The target is an MxaD family protein from Gammaproteobacteria, and the sequence used here may be just one domain of it.

Target sequence: MKKIRIEKQIKCSADSLWELFADVTRSDWVPFANEIVLENNVRTFKMDGVGEIKEKIIEKDQANKSLTYSVIKSPAPLNHHLAKVTVLEDNNFSKLVWTSEVEPDEFEKLISDGMKSSIEMIKKILE

The binder is a minibinder of 63 residues, starting from this sequence: DEILRQQLKFLLQLYRPLLAQIKSNGDNEEKKEMIEEVKKKIKDFAEKHPDNKEAQDAAKEVF

Predicted structure:
Amino acid sequence: MKKIRIEKQIKCSADSLWELFADVTRSDWVPFANEIVLENNVRTFKMDGVGEIKEKIIEKDQANKSLTYSVIKSPAPLNHHLAKVTVLEDNNFSKLVWTSEVEPDEFEKLISDGMKSSIEMIKKILE
Amino acid sequence: DEILRQQLKFLLQLYRPLLAQIKSNGDNEEKKEMIEEVKKKIKDFAEKHPDNKEAQDAAKEVF
């Protein structure tokens, strides 16, 4: 099992960053994604040219501005995936703490590069 | 172009670990279907973009 942790300042308010993640069907920040459909706490979307993703929303904590989710179907044959985003205040800006656990280990780079690509999209939208 | 480059990168990042798993842990029908789907997508990109070097190089890797 590989563990990934990315910490990044986003030059927007913590409320704005949290609103982006808290709307679990918001897709403009997800690279290549079409519309996200939520059903029974599972969000489903297609990544254009790549394939279908299903993610189970495990917990949304409004008070602590955190979202816990797991990829349960993807073009990659993952045995385990668990991710958490946490939004913290950073003076007048925000700090994103994004963690993932992934098995098998060979898919660590796929997951971490996907997280980094998402962060670049988030910065373009909110900064 | 940048969108295509990022899509190809993602497809190669699927292909390479799948291939490594097949070589080290053996294959199964699910992994065989997954790797063939990724190859097909890379091939389709290369056919649609005959002048794109990244797409042609990706197709050469998975032939």
């Amino acid at each position: 099992m590989k563990k990934i942790r990315i910490e990044k300042q986003i030059k927007c308010s913590a409320d704005s960053l949290w609103e982006l993640f808290a709307d679990v069907t918001r897709s403009d920040w997800v690279p290549f994604a079409n519309e996200i459909v939520l059903e029974n706490n599972v969000r489903t979307f297609k990544m254009d040219g790549v394939g279908e993703i299903k993610e189970k929303i495990i917990e949304k904590d409004q008070a602590n501005k955190s979202l816990t989710y797991s990829v349960i179907k993807s073009p990659a044959p993952l045995n385990h995936h668990l991710a958490k985003v946490t939004v913290l205040e950073d003076n007048n800006f925000s700090k994103l703490v994004w963690t993932s656990e992934v098995e098998p280990d060979e898919f660590e780079k796929l997951i971490s590069d996907g997280m980094k690509s998402s962060i670049e999209m988030i910065k373009k939208i909110l900064e | 172009d940048e969108i295509l480059r990022q899509q190809l990168k993602f497809l190669l990042q699927l292909y390479r670990p799948l291939l490594a798993q097949i070589k080290s842990n053996g294959d199964n029908e699910e992994k065989k279907e997954m790797i063939e789907e990724v190859k097909k997508k890379i091939k389709d990109f290369a056919e649609k973009h005959p002048d794109n070097k990244e797409a042609q190089d990706a197709a050469k890797e998975v032939f």

The site on the target combines a helical stretch (Lys109, Leu110, Asp113, Gly114, Ser117), the strand residues Val50 and Gly51, and loops carrying Phe32, Asp48, Gly49, Pro75, Ala76, Pro77, Pro104, Glu106 and Phe107. The binder meets it with two helices.

Every structure and outcome here comes from computer prediction, with nothing measured in an assay. Each variant makes one edit to the binder and is compared with the baseline, the best design up to that point.

## Variant 1: K41S

Q: What happens when K41S shortens a lysine in the binder's second helix?

A: The edit is predicted to be neutral, so the baseline stays. Lys41 lies against target Val50 and hydrogen-bonds to its backbone, whereas serine only grazes target Gly49. Binder Phe45 also loses touch with Gly49. These contacts apparently contribute little.

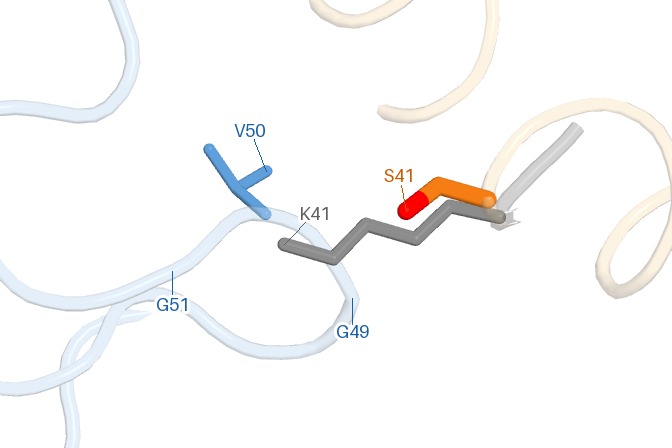
K41S near target Gly49, Val50 and Gly51, with the old side chain in gray, the new one in orange and target residues in blue. In every panel, a dashed line is a polar contact in that particular model; the discussion ignores those that don't recur across predictions.

## Variant 2: Q21L

Q: How does Q21L, a swap from polar to nonpolar in the first helix, fare?

A: It comes out ahead in the prediction and is carried forward. Gln21 rests only on target Pro104, while leucine also reaches Glu106 and Phe107. A nonpolar side chain probably suits the proline and phenylalanine rings better than an amide does.

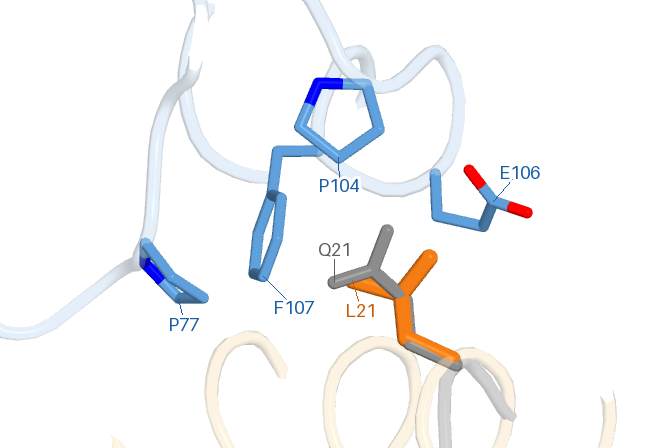
Q21L with target Pro77, Pro104, Glu106 and Phe107.

## Variant 3: F10D

Q: What does F10D do by exchanging an aromatic ring in the first helix for an acid?

A: Computed binding goes down sharply, and the edit is dropped. Binder Phe10 sits among target Phe32, Met47, Leu110 and Gly114. With aspartate, the binder cannot be placed reliably. The likely cause is that a short, charged group leaves this greasy patch unfilled and is costly to shield from water.

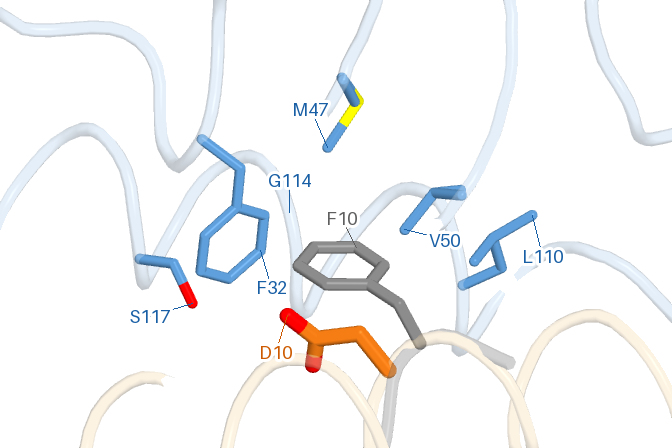
F10D overlaid on the baseline's pose, with target Phe32, Met47, Val50, Leu110, Gly114 and Ser117.

## Variant 4: L21K

Q: What follows when L21K puts a positive charge at position 21?

A: The variant ranks far lower, so leucine stays. Lysine forms a salt bridge with target Glu106 but gives up leucine's packing against Pro104, Glu106 and Phe107. Binder Leu14 also loses target Leu110. An exposed ion pair seems a poor trade for that nonpolar contact.

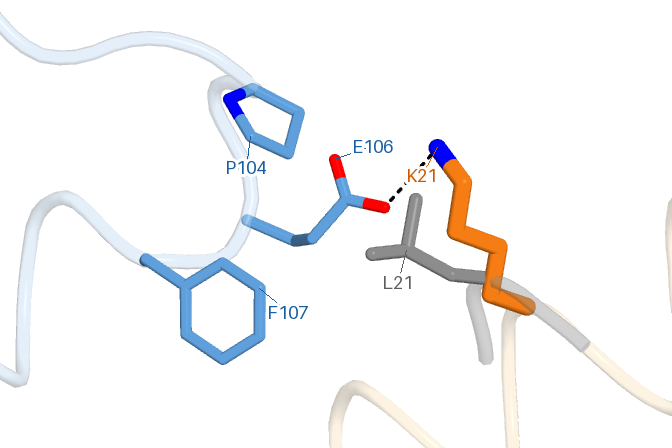
L21K beside target Pro104, Glu106 and Phe107.

## Variant 5: L18V

Q: How does the first helix respond to L18V, a smaller nonpolar side chain?

A: The design comes out behind in the prediction, and Leu18 is kept. Leucine contacts target Pro77, and valine touches both Pro77 and Phe107, so the contacts do not explain the decline. Valine branches close to the backbone and favors helices less than leucine, which may play a part.

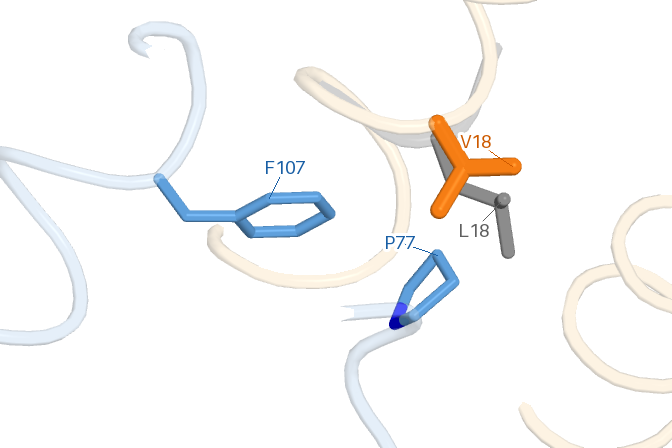
L18V next to target Pro77 and Phe107.

## Variant 6: L14F

Q: What is the effect of L14F, which brings a ring to the middle of the first helix?

A: It is predicted to be strongly deleterious and is set aside. Binder Leu14 nestles against target Pro75, Ala76 and Leu110, but the phenylalanine variant yields no dependable arrangement of the complex. Both residues are hydrophobic, so the trouble is probably the ring's bulk and rigidity.

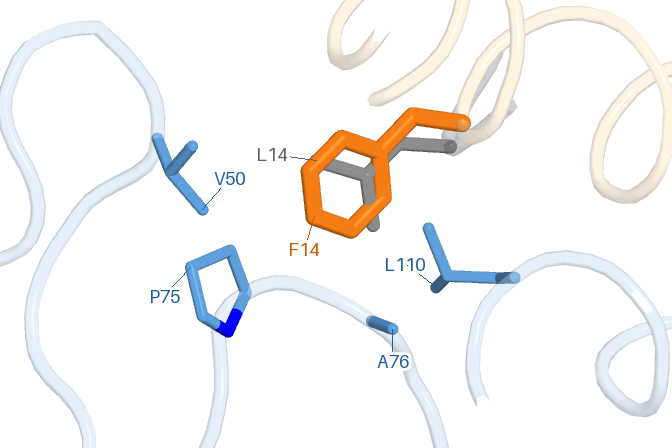
L14F among target Val50, Pro75, Ala76 and Leu110.

## Variant 7: Q7L

Q: Does Q7L, replacing an amide early in the first helix, change the ranking?

A: The variant ranks about level, and the baseline keeps Gln7. Glutamine leans on target Phe32 and hydrogen-bonds to the backbone of Asp48. Leucine retains Phe32 and exchanges the hydrogen bond for contact with Gly49. The gain and loss may simply cancel.

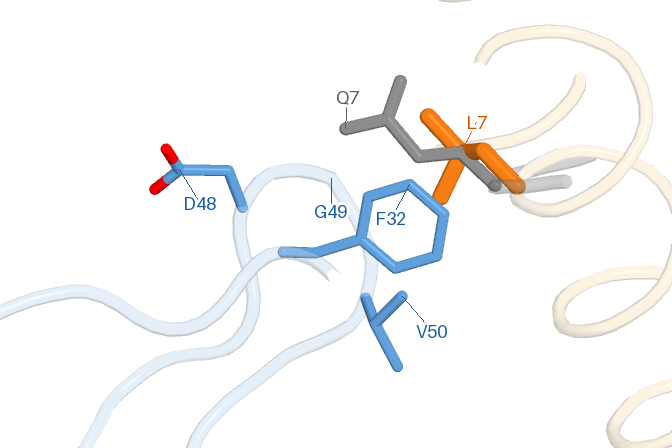
Q7L with target Phe32, Asp48, Gly49 and Val50.

## Variant 8: M34A

Q: What comes of M34A, which trims a second-helix side chain to a methyl group?

A: Computed binding goes up, and this becomes the baseline. Met34 touches target Ala76 and Pro77. Alanine keeps only Pro77, but binder Glu30 now meets that proline too. The smaller residue may let the helix settle more comfortably against the loop.

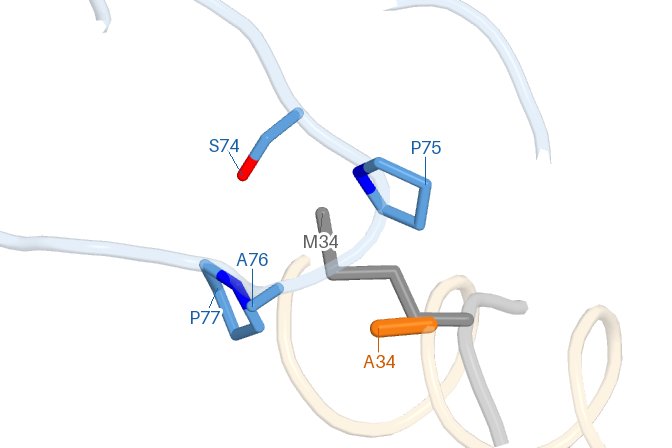
M34A facing target Ser74, Pro75, Ala76 and Pro77.

## Variant 9: L11R

Q: How does the design fare with L11R, a long, charged residue in the first helix?

A: It ranks much worse, and the edit is discarded. Binder Leu11 only brushes target Gly49 and Val50, yet arginine leaves the binder's placement uncertain. Such light contact hardly accounts for the effect. Arginine may crowd the target, or leucine may help hold the binder's own helices together.

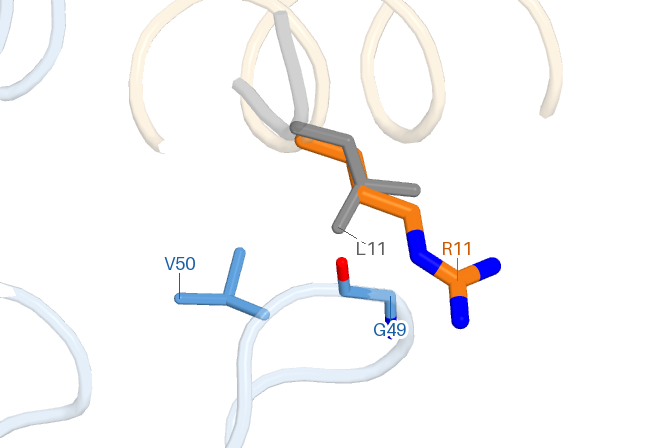
L11R near target Gly49 and Val50.

## Variant 10: L18E

Q: What happens when L18E makes position 18 acidic?

A: The variant comes out far behind in the prediction, leaving the baseline unchanged. Binder Leu18 now lies against both target Pro77 and Phe107, and with glutamate no convincing complex emerges. Neither ring offers a partner for a negative charge. Taken with the valine result, this suggests that both nonpolar character and shape matter here.

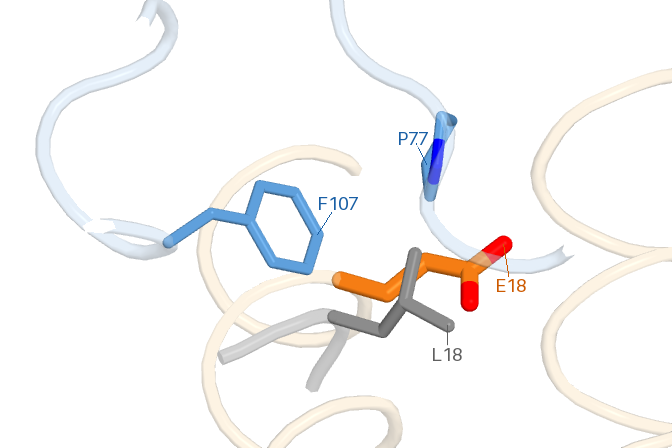
L18E beside target Pro77 and Phe107.

## Variant 11: A20K

Q: What does A20K do by adding a lysine to the first helix?

A: The edit is predicted to be beneficial and joins the baseline. Ala20 has no consistent contact with the target, whereas lysine reaches Glu106. Binder Phe45 also picks up contact with target Gly49. The lysine packs against the glutamate without a modelled salt bridge, though their opposite charges may help. Unlike L21K, this edit sacrifices no existing packing.

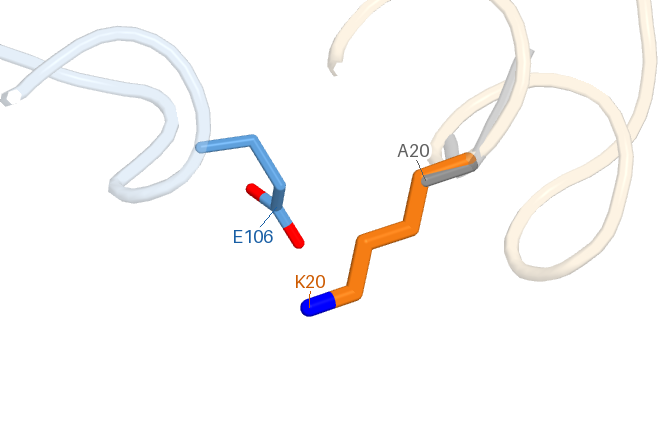
A20K with target Glu106.

## Variant 12: A34Q

Q: How does A34Q, a longer and polar side chain at position 34, compare?

A: It ranks lower, so alanine remains. Both residues touch target Pro77, but with glutamine, binder Glu30 loses its contact there. Binder Lys41 gains a hydrogen bond to the backbone of target Val50, which evidently does not compensate. Methionine and glutamine both trail alanine, pointing to a preference for a small residue.

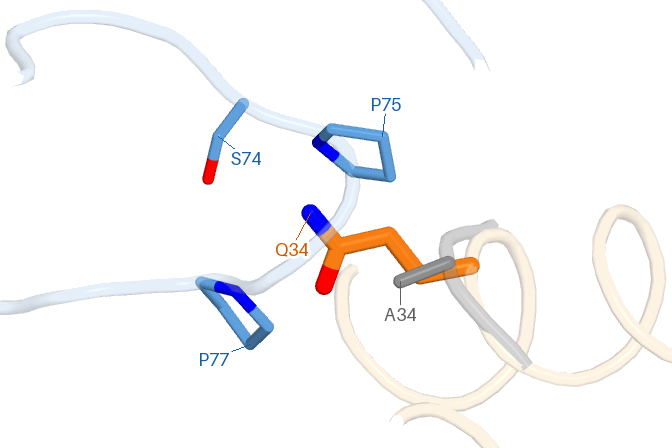
A34Q facing target Ser74, Pro75 and Pro77.

## Variant 13: L21R

Q: What is the result of L21R, placing arginine at position 21?

A: Computed binding goes down steeply, and Leu21 is retained. In place of leucine's fit against target Pro104, Glu106 and Phe107, the prediction offers no trustworthy binding geometry. With glutamine, lysine and arginine all behind leucine, this spot appears to favor a nonpolar residue despite the nearby acid.

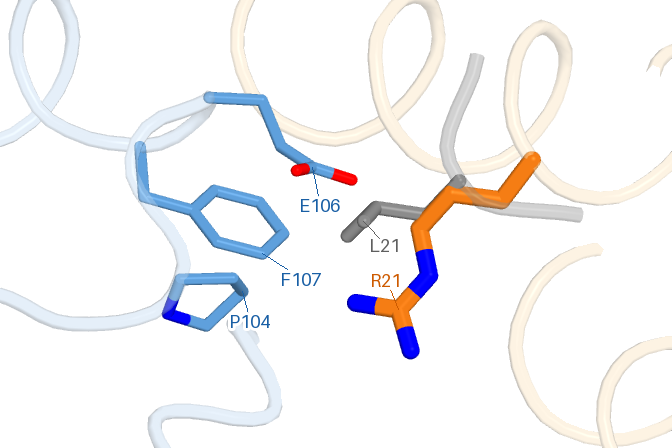
L21R beside target Pro104, Glu106 and Phe107.

## Variant 14: L14M

Q: How does position 14 respond to the unbranched side chain of L14M?

A: The ranking is essentially unchanged, and leucine stays in the baseline. Methionine contacts the same target residues, Pro75, Ala76 and Leu110. Being flexible and close to leucine in volume, it can presumably adapt to a space that phenylalanine cannot.

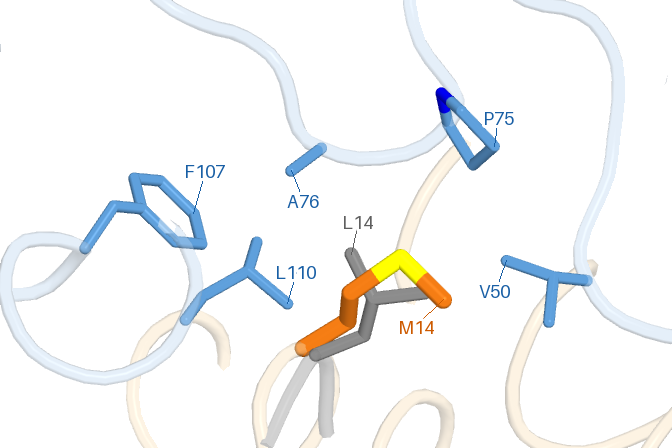
L14M among target Val50, Pro75, Ala76, Phe107 and Leu110.

## Variant 15: Q13E

Q: What happens when Q13E turns an amide in the first helix into an acid?

A: The variant ranks higher and becomes the baseline. Gln13 lies against target Leu110 and Asp113, hydrogen-bonding to the latter. Glutamate loses that bond but keeps the packing, and it adds contact and a salt bridge with target Lys109. That pairing seems to outweigh having the like charge of Asp113 close by.

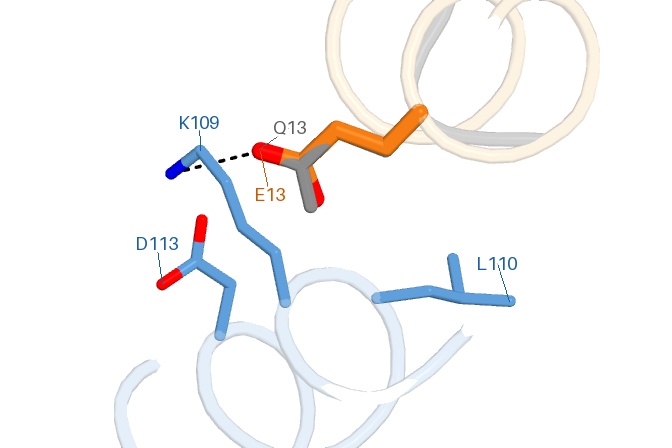
Q13E with target Lys109, Leu110 and Asp113.

## Variant 16: E13K

Q: What does reversing that charge with E13K do?

A: It is predicted to be highly deleterious, so glutamate stays. Lysine forms a salt bridge with target Asp113 but loses Lys109 and Leu110. Binder Lys9 loses its own bridge to Asp113, and binder Phe10 shifts from target Phe32 and Asp113 toward Met47 and Val50. The new lysine may compete with Lys9 while being repelled by target Lys109.

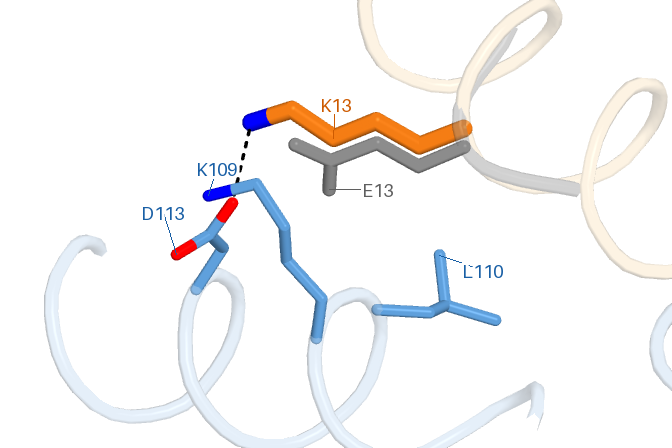
E13K with target Lys109, Leu110 and Asp113.

## Variant 17: P17I

Q: What is the effect of P17I, which replaces a proline inside the first helix?

A: The variant ranks worse, and proline is kept. Both residues contact target Glu106 and Phe107, so the visible changes lie elsewhere. Binder Leu14 gains target Phe107, binder Phe10 trades target Phe32 and Asp113 for Val50, and binder Lys9 loses its salt bridge to Asp113. Proline often bends a helix, and here it may set a shape that fits the site.

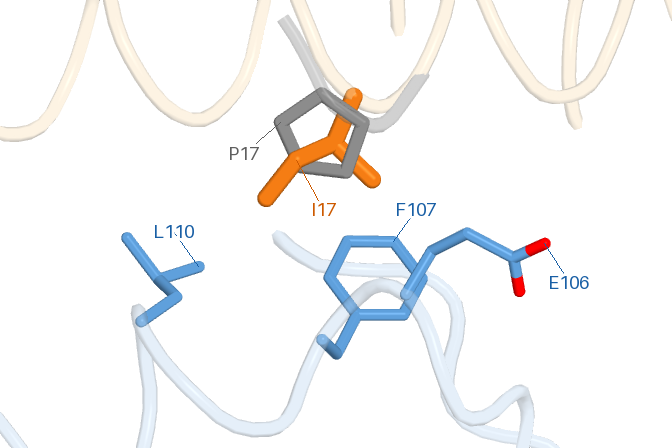
P17I near target Glu106, Phe107 and Leu110.

## What the target wants

The best design overall carries Q13E, A20K, Q21L and M34A, and it ranks far higher than the start, with a confidently predicted interface.

Final sequence: DEILRQQLKFLLELYRPLLKLIKSNGDNEEKKEAIEEVKKKIKDFAEKHPDNKEAQDAAKEVF

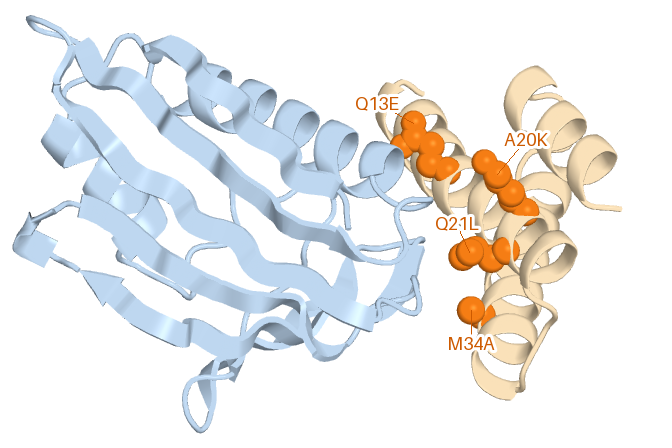
The whole final complex, with the target in pale blue, the binder in pale orange and the side chains that differ from the start as orange spheres.

The predictions favor a nonpolar stripe along the binder's first helix. Phe10 covers target Phe32, Leu110 and Gly114. Leucine or methionine at position 14 fits against target Pro75, Ala76 and Leu110. Leu18 meets target Pro77 and Phe107, and Leu21 meets Pro104, Glu106 and Phe107. Pro17 and Leu11 are also worth keeping, possibly for their effect on the binder's shape.

Charges are favored beside that stripe, with glutamate at binder position 13 pairing with target Lys109 and lysine at position 20 lying against target Glu106. In the second helix, a small residue at position 34 suits target Pro77. Binder positions 7 and 41 each tolerate an edit that removes a hydrogen bond to the target's backbone.

The predictions disfavor the charged residues tried at binder positions 10, 11, 18 and 21, as well as phenylalanine at 14, isoleucine at 17, valine at 18, lysine at 13 and longer side chains at 34. Above all, they argue against gaining a salt bridge at the cost of nonpolar packing.